# Mutating a nanobody against a DsrE family protein

The target was a DsrE family protein from Acidithiobacillus, possibly just one domain of it. The site was a stretch of helices and loops mixing hydrophobic, polar and charged side chains.

Target sequence: MHWTILIKSHPDAHGNPVLQGLRVAAAACADGVEISLFLAEEAALLALHTEALSERQRVHHDLMAEIQELGVAIHVIGFEWLQEAKGQTLRPGIQIASMKTLVRQMKLSDQVITL

Starting nanobody (VHH, 126 residues): QVQLVESGGGLVQAGGSLRLSCAASGNLGRVAIVGWYRQTPGSQRELVATILRSGNEFAGNTNYVDSVKGRFTISGDNAKNTVYLQMSSLKPEDTAVYYCNLKKLNLARFSSTEYWGQGTQVTVSS

The two are predicted to dock like this:
Amino acid sequence: MHWTILIKSHPDAHGNPVLQGLRVAAAACADGVEISLFLAEEAALLALHTEALSERQRVHHDLMAEIQELGVAIHVIGFEWLQEAKGQTLRPGIQIASMKTLVRQMKLSDQVITL
Amino acid sequence: QVQLVESGGGLVQAGGSLRLSCAASGNLGRVAIVGWYRQTPGSQRELVATILRSGNEFAGNTNYVDSVKGRFTISGDNAKNTVYLQMSSLKPEDTAVYYCNLKKLNLARFSSTEYWGQGTQVTVSS
Repeated sequence: MHWTILIKSHPDAHGNPVLQGLRVAAAACADGVEISLFLAEEAALLALHTEALSERQRVHHDLMAEIQELGVAIHVIGFEWLQEAKGQTLRPGIQIASMKTLVRQMKLSDQVITL
Repeated sequence: QVQLVESGGGLVQAGGSLRLSCAASGNLGRVAIVGWYRQTPGSQRELVATILRSGNEFAGNTNYVDSVKGRFTISGDNAKNTVYLQMSSLKPEDTAVYYCNLKKLNLARFSSTEYWGQGTQVTVSS
């Protein structure tokens, strides 16, 4: 069973949808579900190589690290623009992916969750 | 519809310090890169330092041109929407007009809107 989780929300968005998506990924992985996790739009900020600025952001990064330790690849879409045009550095362990890769994974998935 | 107002420039002796301020107002967006550029007559504006703004907070994501690393520090005050450039160990070659710049980012479209302040003169005498 394979799920694609696409997170697009800003890390500081009301209701903490980033946290919701990361917790679903962790719980599903623990239940034996294969996870493809994609960060896009404002959630691409989670892929920045920086220290957390707040307790919320620290929890996001800690859970991302936990998910990666479980063998889940974390992908980011569109980070090339931030990296090449805006001088931002990619967080180690995150993979730059294309929209084509996202669509392919969505087509192969039993569930697609967008946040 | 962003306004940027610089202050803090002036004349200082070599080895001295200054702190520049850039007060930002208007719709700054959910993601922006804010920073300082400098220009001498006959040259293009040169990047000095940038800081990322995400939500209503200035992030720790800073970048500096090599010639100012270790001497200049960029920071922000979230409550005032103000970016600072603390300049230390100033050299005559730091003499320039310093401009505040804000790039409002659209991460869905990979585009930005750029805003500039009017500039503040920094003069470093030997």

Numbering runs sequentially along each chain and follows no antibody scheme. All structures and outcomes here were computed, and none came from an assay. Each mutation was made on the best design so far, called the parent.

## Trial 1: A59->M

Putting A59->M into CDR2 gave a predicted improvement in binding. The alanine had rested against target L53, whereas methionine only brushed target A52 and Q57. Such light contacts did not explain the gain, but this variant became the parent.

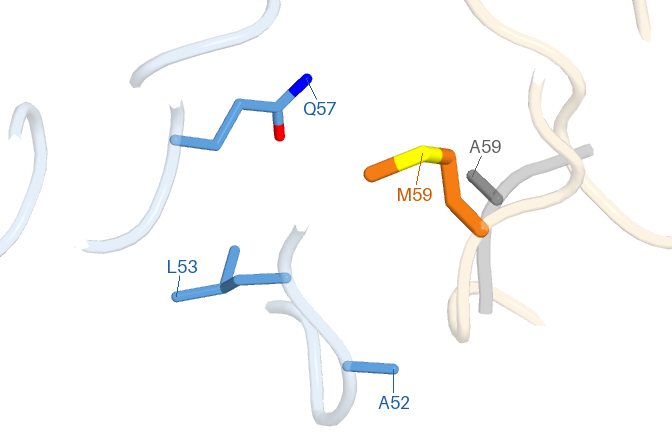
A59->M with target A52, L53 and Q57, showing the old side chain in gray, the new one in orange and target residues in blue. These views use one predicted model apiece and draw its polar contacts as dashes; the description keeps to bonds found in a majority of the models.

## Trial 2: L52->V

Within CDR2, L52->V sharply decreased predicted affinity and was dropped. Leucine had only grazed target L48 and Q88, yet the valine variant could not be placed reliably on the target. The shorter, beta-branched side chain may have supported the loop less well.

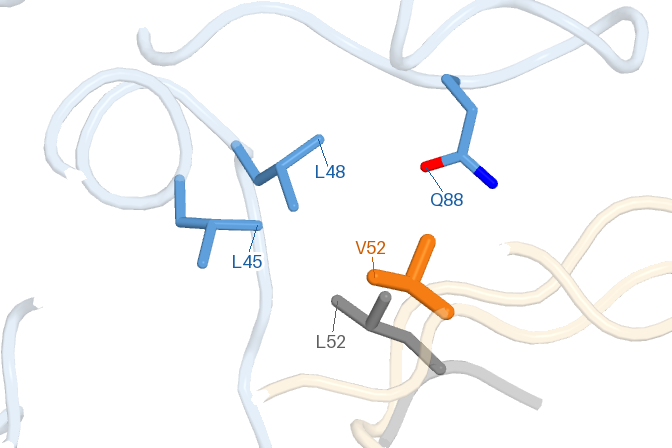
L52->V with target L45, L48 and Q88.

## Trial 3: F110->L

F110->L in CDR3 was expected to weaken binding greatly, so the parent stayed. Phenylalanine had lain against target G78 and W81, with a backbone hydrogen bond to W81. Leucine kept only the W81 packing, while binder I33 lost target K86 and binder L105 lost both W81 and K86. A new salt bridge from binder K103 to target E84 apparently could not make up for the missing ring.

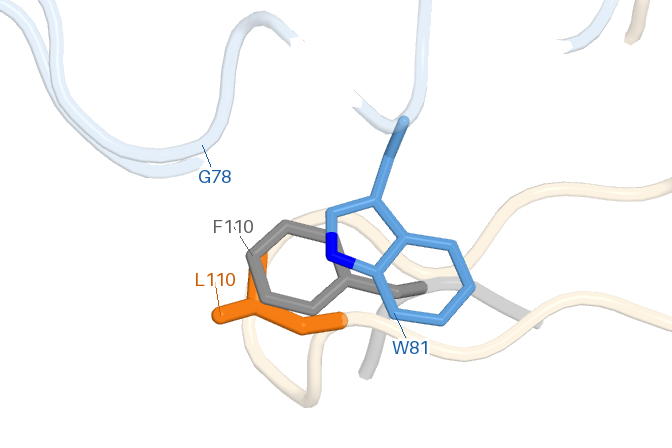
F110->L with target G78 and W81.

## Trial 4: L107->F

Predicted affinity after L107->F in CDR3 stood far below the parent's. Both side chains touched target E41, E42, L45, W81 and L82. Elsewhere, binder L52 gained target L45, but binder N61, L105 and A108 lost contacts with target T50, K86 and E41, respectively. The bulkier ring probably nudged the surrounding interface out of position.

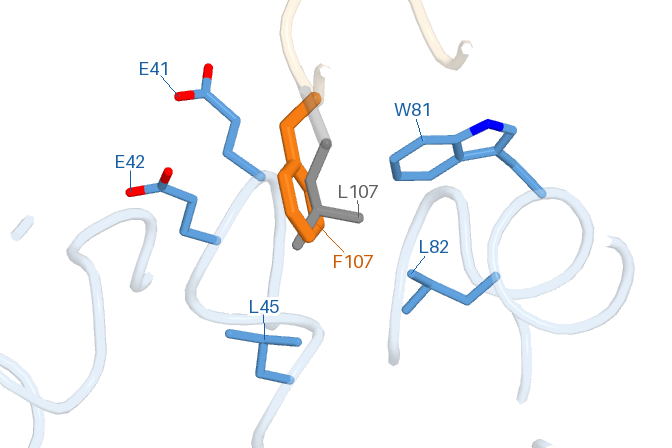
L107->F among target E41, E42, L45, W81 and L82.

## Trial 5: S111->F

Giving CDR3 the S111->F mutation resulted in a large predicted loss of binding. Serine had made slight contact with target W81, and the variant had no dependable binding pose. There may have been too little room for a ring.

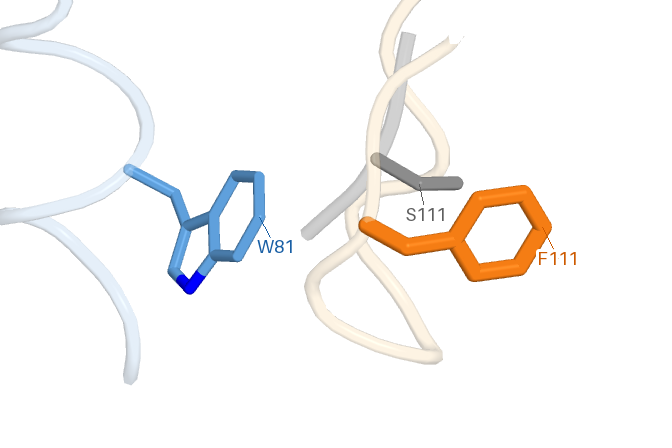
S111->F beside target W81.

## Trial 6: K103->A

Within CDR3, K103->A increased the computed affinity and was carried forward. Both residues only skimmed target K86, and binder V31 gained contact with target E42. Removing a positive charge near the target's lysine plausibly relieved repulsion.

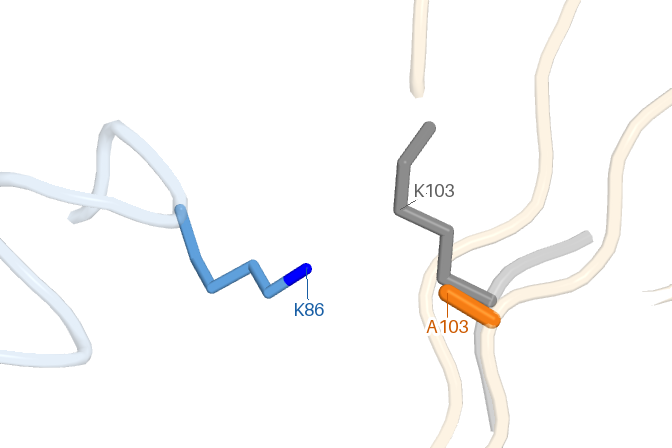
K103->A beside target K86.

## Trial 7: S54->N

S54->N in CDR2 was expected to weaken binding and was not kept. Asparagine hydrogen-bonded to target H10 as serine had, though binder V31 lost target E42. Keeping that bond was evidently not enough, perhaps because the longer side chain fitted less easily.

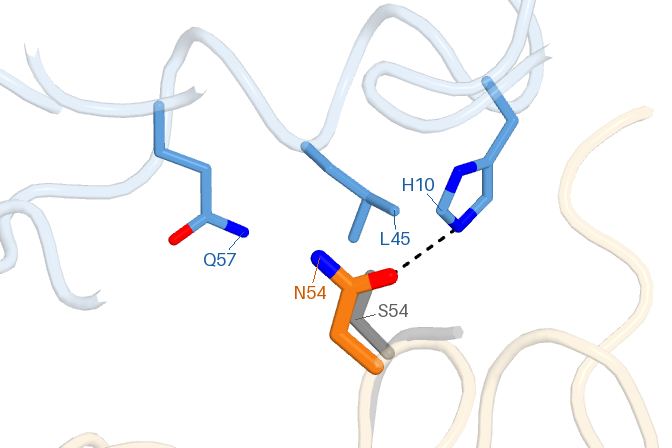
S54->N with target H10, L45 and Q57.

## Trial 8: S112->V

Modelled affinity after S112->V in CDR3 fell below the parent's. A hydrogen bond to target K86 gave way to packing against target W81. Binder N61 and N63 also lost hydrogen bonds to target T50 and the G87 backbone. New contacts with target Q88 and L45 seemingly did not repay those polar losses.

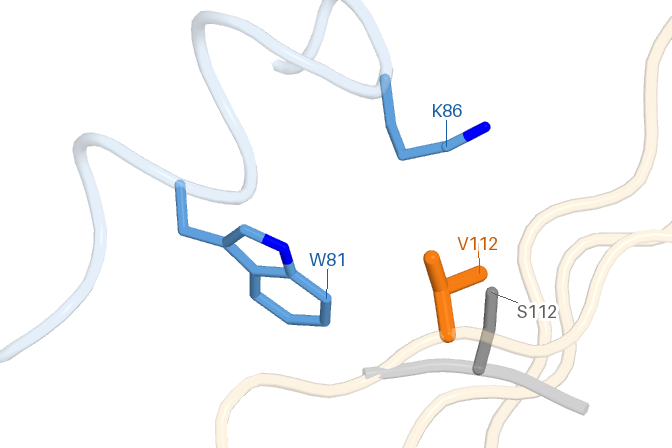
S112->V with target W81 and K86.

## Trial 9: S54->T

With S54->T in CDR2, the result was essentially no change in predicted binding, and serine stayed. Threonine gave up the hydrogen bond to target H10 and leaned on target L45, while binder V31 lost target E42. The new hydrophobic contact may have offset the losses.

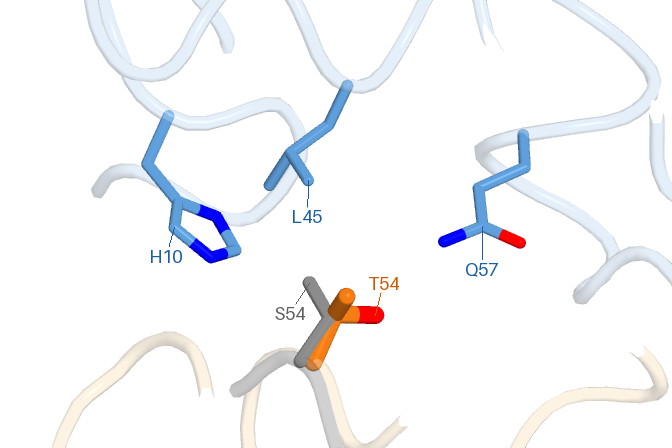
S54->T with target H10, L45 and Q57.

## Trial 10: N56->G

The CDR2 mutation N56->G raised predicted affinity and joined the parent. Neither residue held a lasting contact with the target, so the effect was probably indirect, perhaps through glycine's backbone freedom. Binder I33 moved from target K86 to Q88, binder T50 gained a hydrogen bond to Q88, and binder L52 settled against target L48. Meanwhile, binder V31 lost target E42, and binder N61 lost its hydrogen bond to target T50.

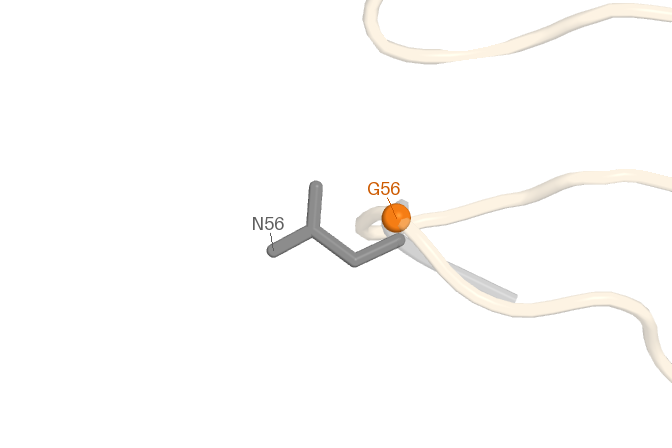
N56->G, with no target residue near enough to draw.

## Trial 11: A108->R

A108->R in CDR3 was expected to leave binding about as it was, and alanine stayed. Arginine kept the packing against target E41 and added a salt bridge to it. The cost of desolvating and ordering a long charged side chain may have cancelled the benefit.

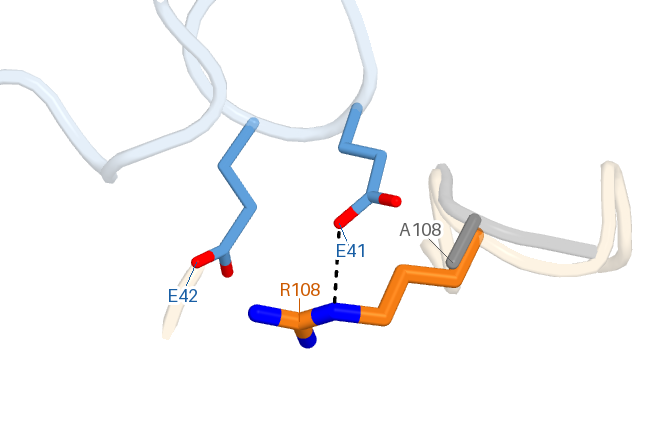
A108->R with target E41 and E42.

## Trial 12: L107->I

Computed affinity after L107->I in CDR3 stood roughly level with that of the parent, which was retained. Isoleucine held target E41 and L45 but lost E42, W81 and L82. A hydrophobic side chain of this size seemed to matter more than any one of those lost contacts.

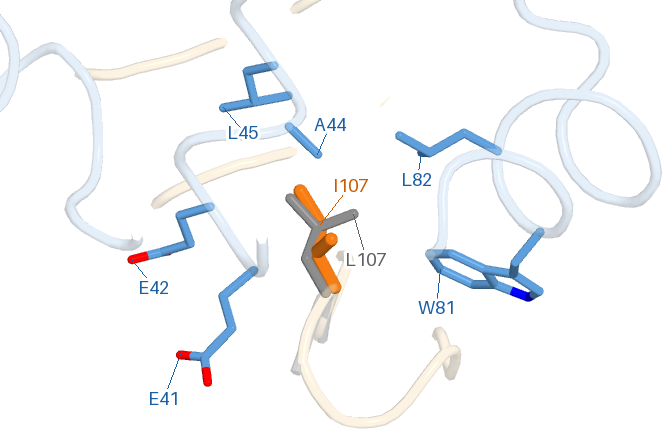
L107->I among target E41, E42, A44, L45, W81 and L82.

## Trial 13: F110->P

Introducing F110->P into CDR3 brought a predicted loss of binding. Proline still touched target W81, but the contact with target G78 and the backbone hydrogen bond to W81 disappeared. Proline has neither an aromatic ring nor a backbone NH, and either absence could have contributed.

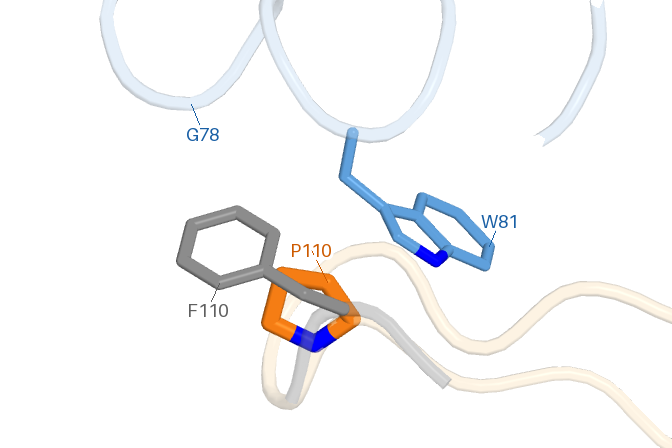
F110->P with target G78 and W81.

## Trial 14: G55->D

Within CDR2, G55->D did not appreciably alter predicted affinity and was not adopted. Glycine had lightly touched target H10, D12 and R56. Aspartate pressed against H10 but brought its negative charge near D12, and the two effects may have balanced.

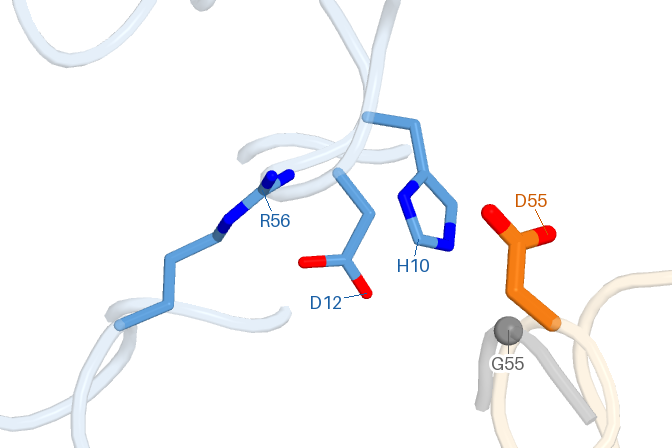
G55->D with target H10, D12 and R56.

## Trial 15: A108->P

A108->P in CDR3 was expected to weaken binding severely. Contact with target E41 became marginal, and binder T50, L52 and E57 lost their interactions with target Q88, L48 and R56, respectively, although binder N63 gained target G87. Since arginine had been tolerated here, proline's backbone constraint was a likelier cause than size.

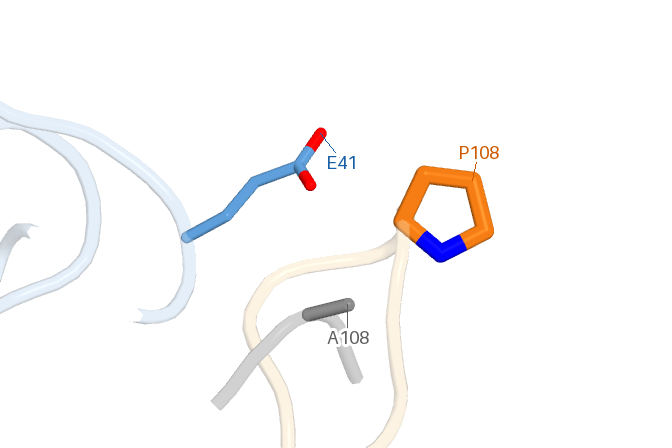
A108->P beside target E41.

## Trial 16: A103->R

Predicted affinity after A103->R in CDR3 lay far below the parent's. Where alanine had scarcely reached target K86, arginine put a positive charge close to it. Binder S112 lost its hydrogen bond to K86, binder G60 its backbone bond with target E51, and binder L52 its contact with target L48. This supported the repulsion inferred from K103->A.

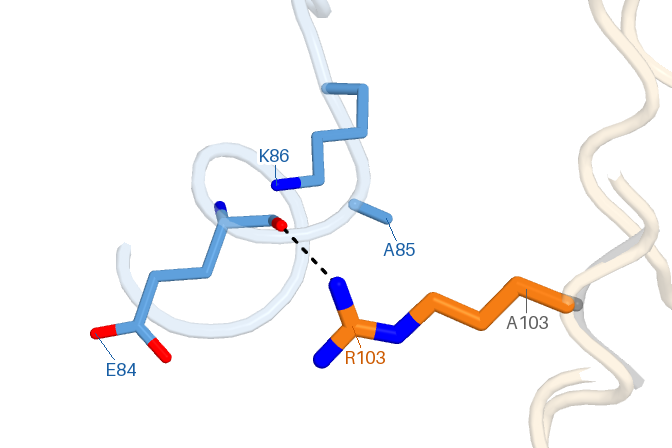
A103->R with target E84, A85 and K86.

## Trial 17: L107->N

When CDR3 took on L107->N, the result was a large predicted loss of binding. Leucine had nestled among target E41, E42, L45, W81 and L82, whereas the variant yielded no trustworthy pose. A polar amide was probably costly to bury against that largely greasy patch.

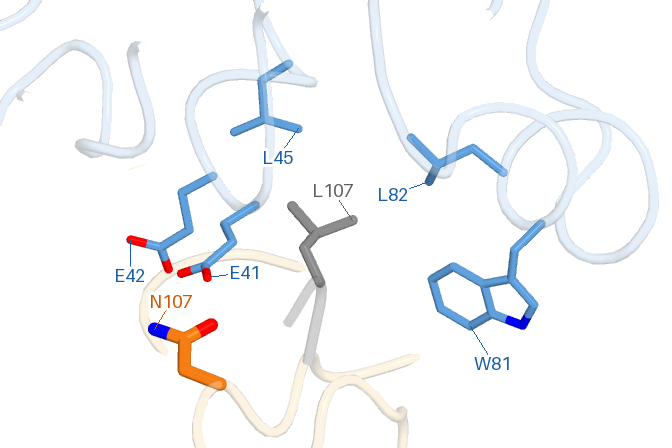
L107->N laid onto the parent's pose, with target E41, E42, L45, W81 and L82.

## Trial 18: S54->A

Within CDR2, S54->A decreased modelled affinity, leaving the parent in place. The hydrogen bond to target H10 gave way to faint contacts with target H10, D12, L45 and R56, though binder I33 regained target K86. Unlike threonine, alanine apparently offered too little packing to replace the bond.

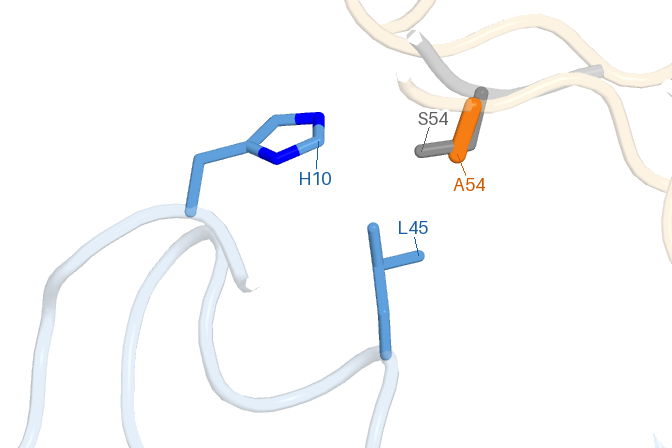
S54->A with target H10 and L45.

## The final design

The best design was A59->M + K103->A + N56->G. It was predicted to bind far better than the starting nanobody, with a confidently modelled interface.

Final sequence: QVQLVESGGGLVQAGGSLRLSCAASGNLGRVAIVGWYRQTPGSQRELVATILRSGGEFMGNTNYVDSVKGRFTISGDNAKNTVYLQMSSLKPEDTAVYYCNLAKLNLARFSSTEYWGQGTQVTVSS

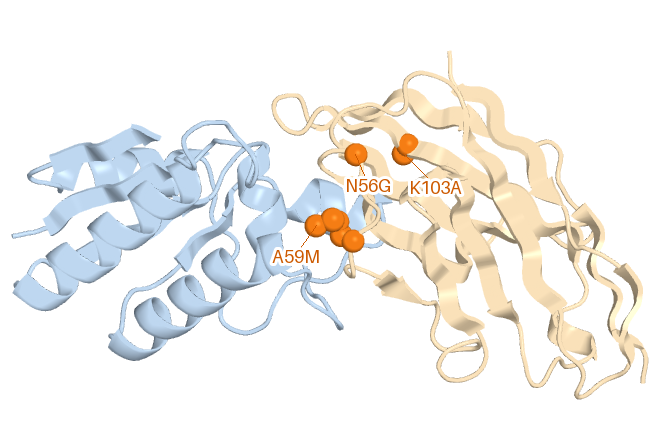
The whole final complex, with the target pale blue, the binder pale orange and the side chains that differ from the start as orange spheres.

## What this target wants from a binder

The predictions favored a hydrophobic CDR3 core, with binder L105, L107 and F110 gathered around target W81. Position 107 needed a medium aliphatic side chain, leucine or isoleucine, and phenylalanine was the best residue tried at 110.

Polar contacts surrounded that core. Near target K86, the predictions favored a small neutral residue at binder 103 and a hydrogen-bonding serine at 112. Serine or threonine suited binder 54, near target H10. Binder R30, E57 and E114 formed salt bridges with target E42, R56 and K86, respectively, though none was mutated to test its worth. In CDR2, the preferred residues were leucine at 52, glycine at 56 and methionine at 59, which ended up against target Q57.

On the binder, the predictions argued against positive charge at 103, phenylalanine at 107 or 111, asparagine at 107, proline at 108 or 110, and valine at 52 or 112. They favored preserving the core while adjusting its edges, with care even there, since lightly contacting positions produced both the gains and some of the largest losses.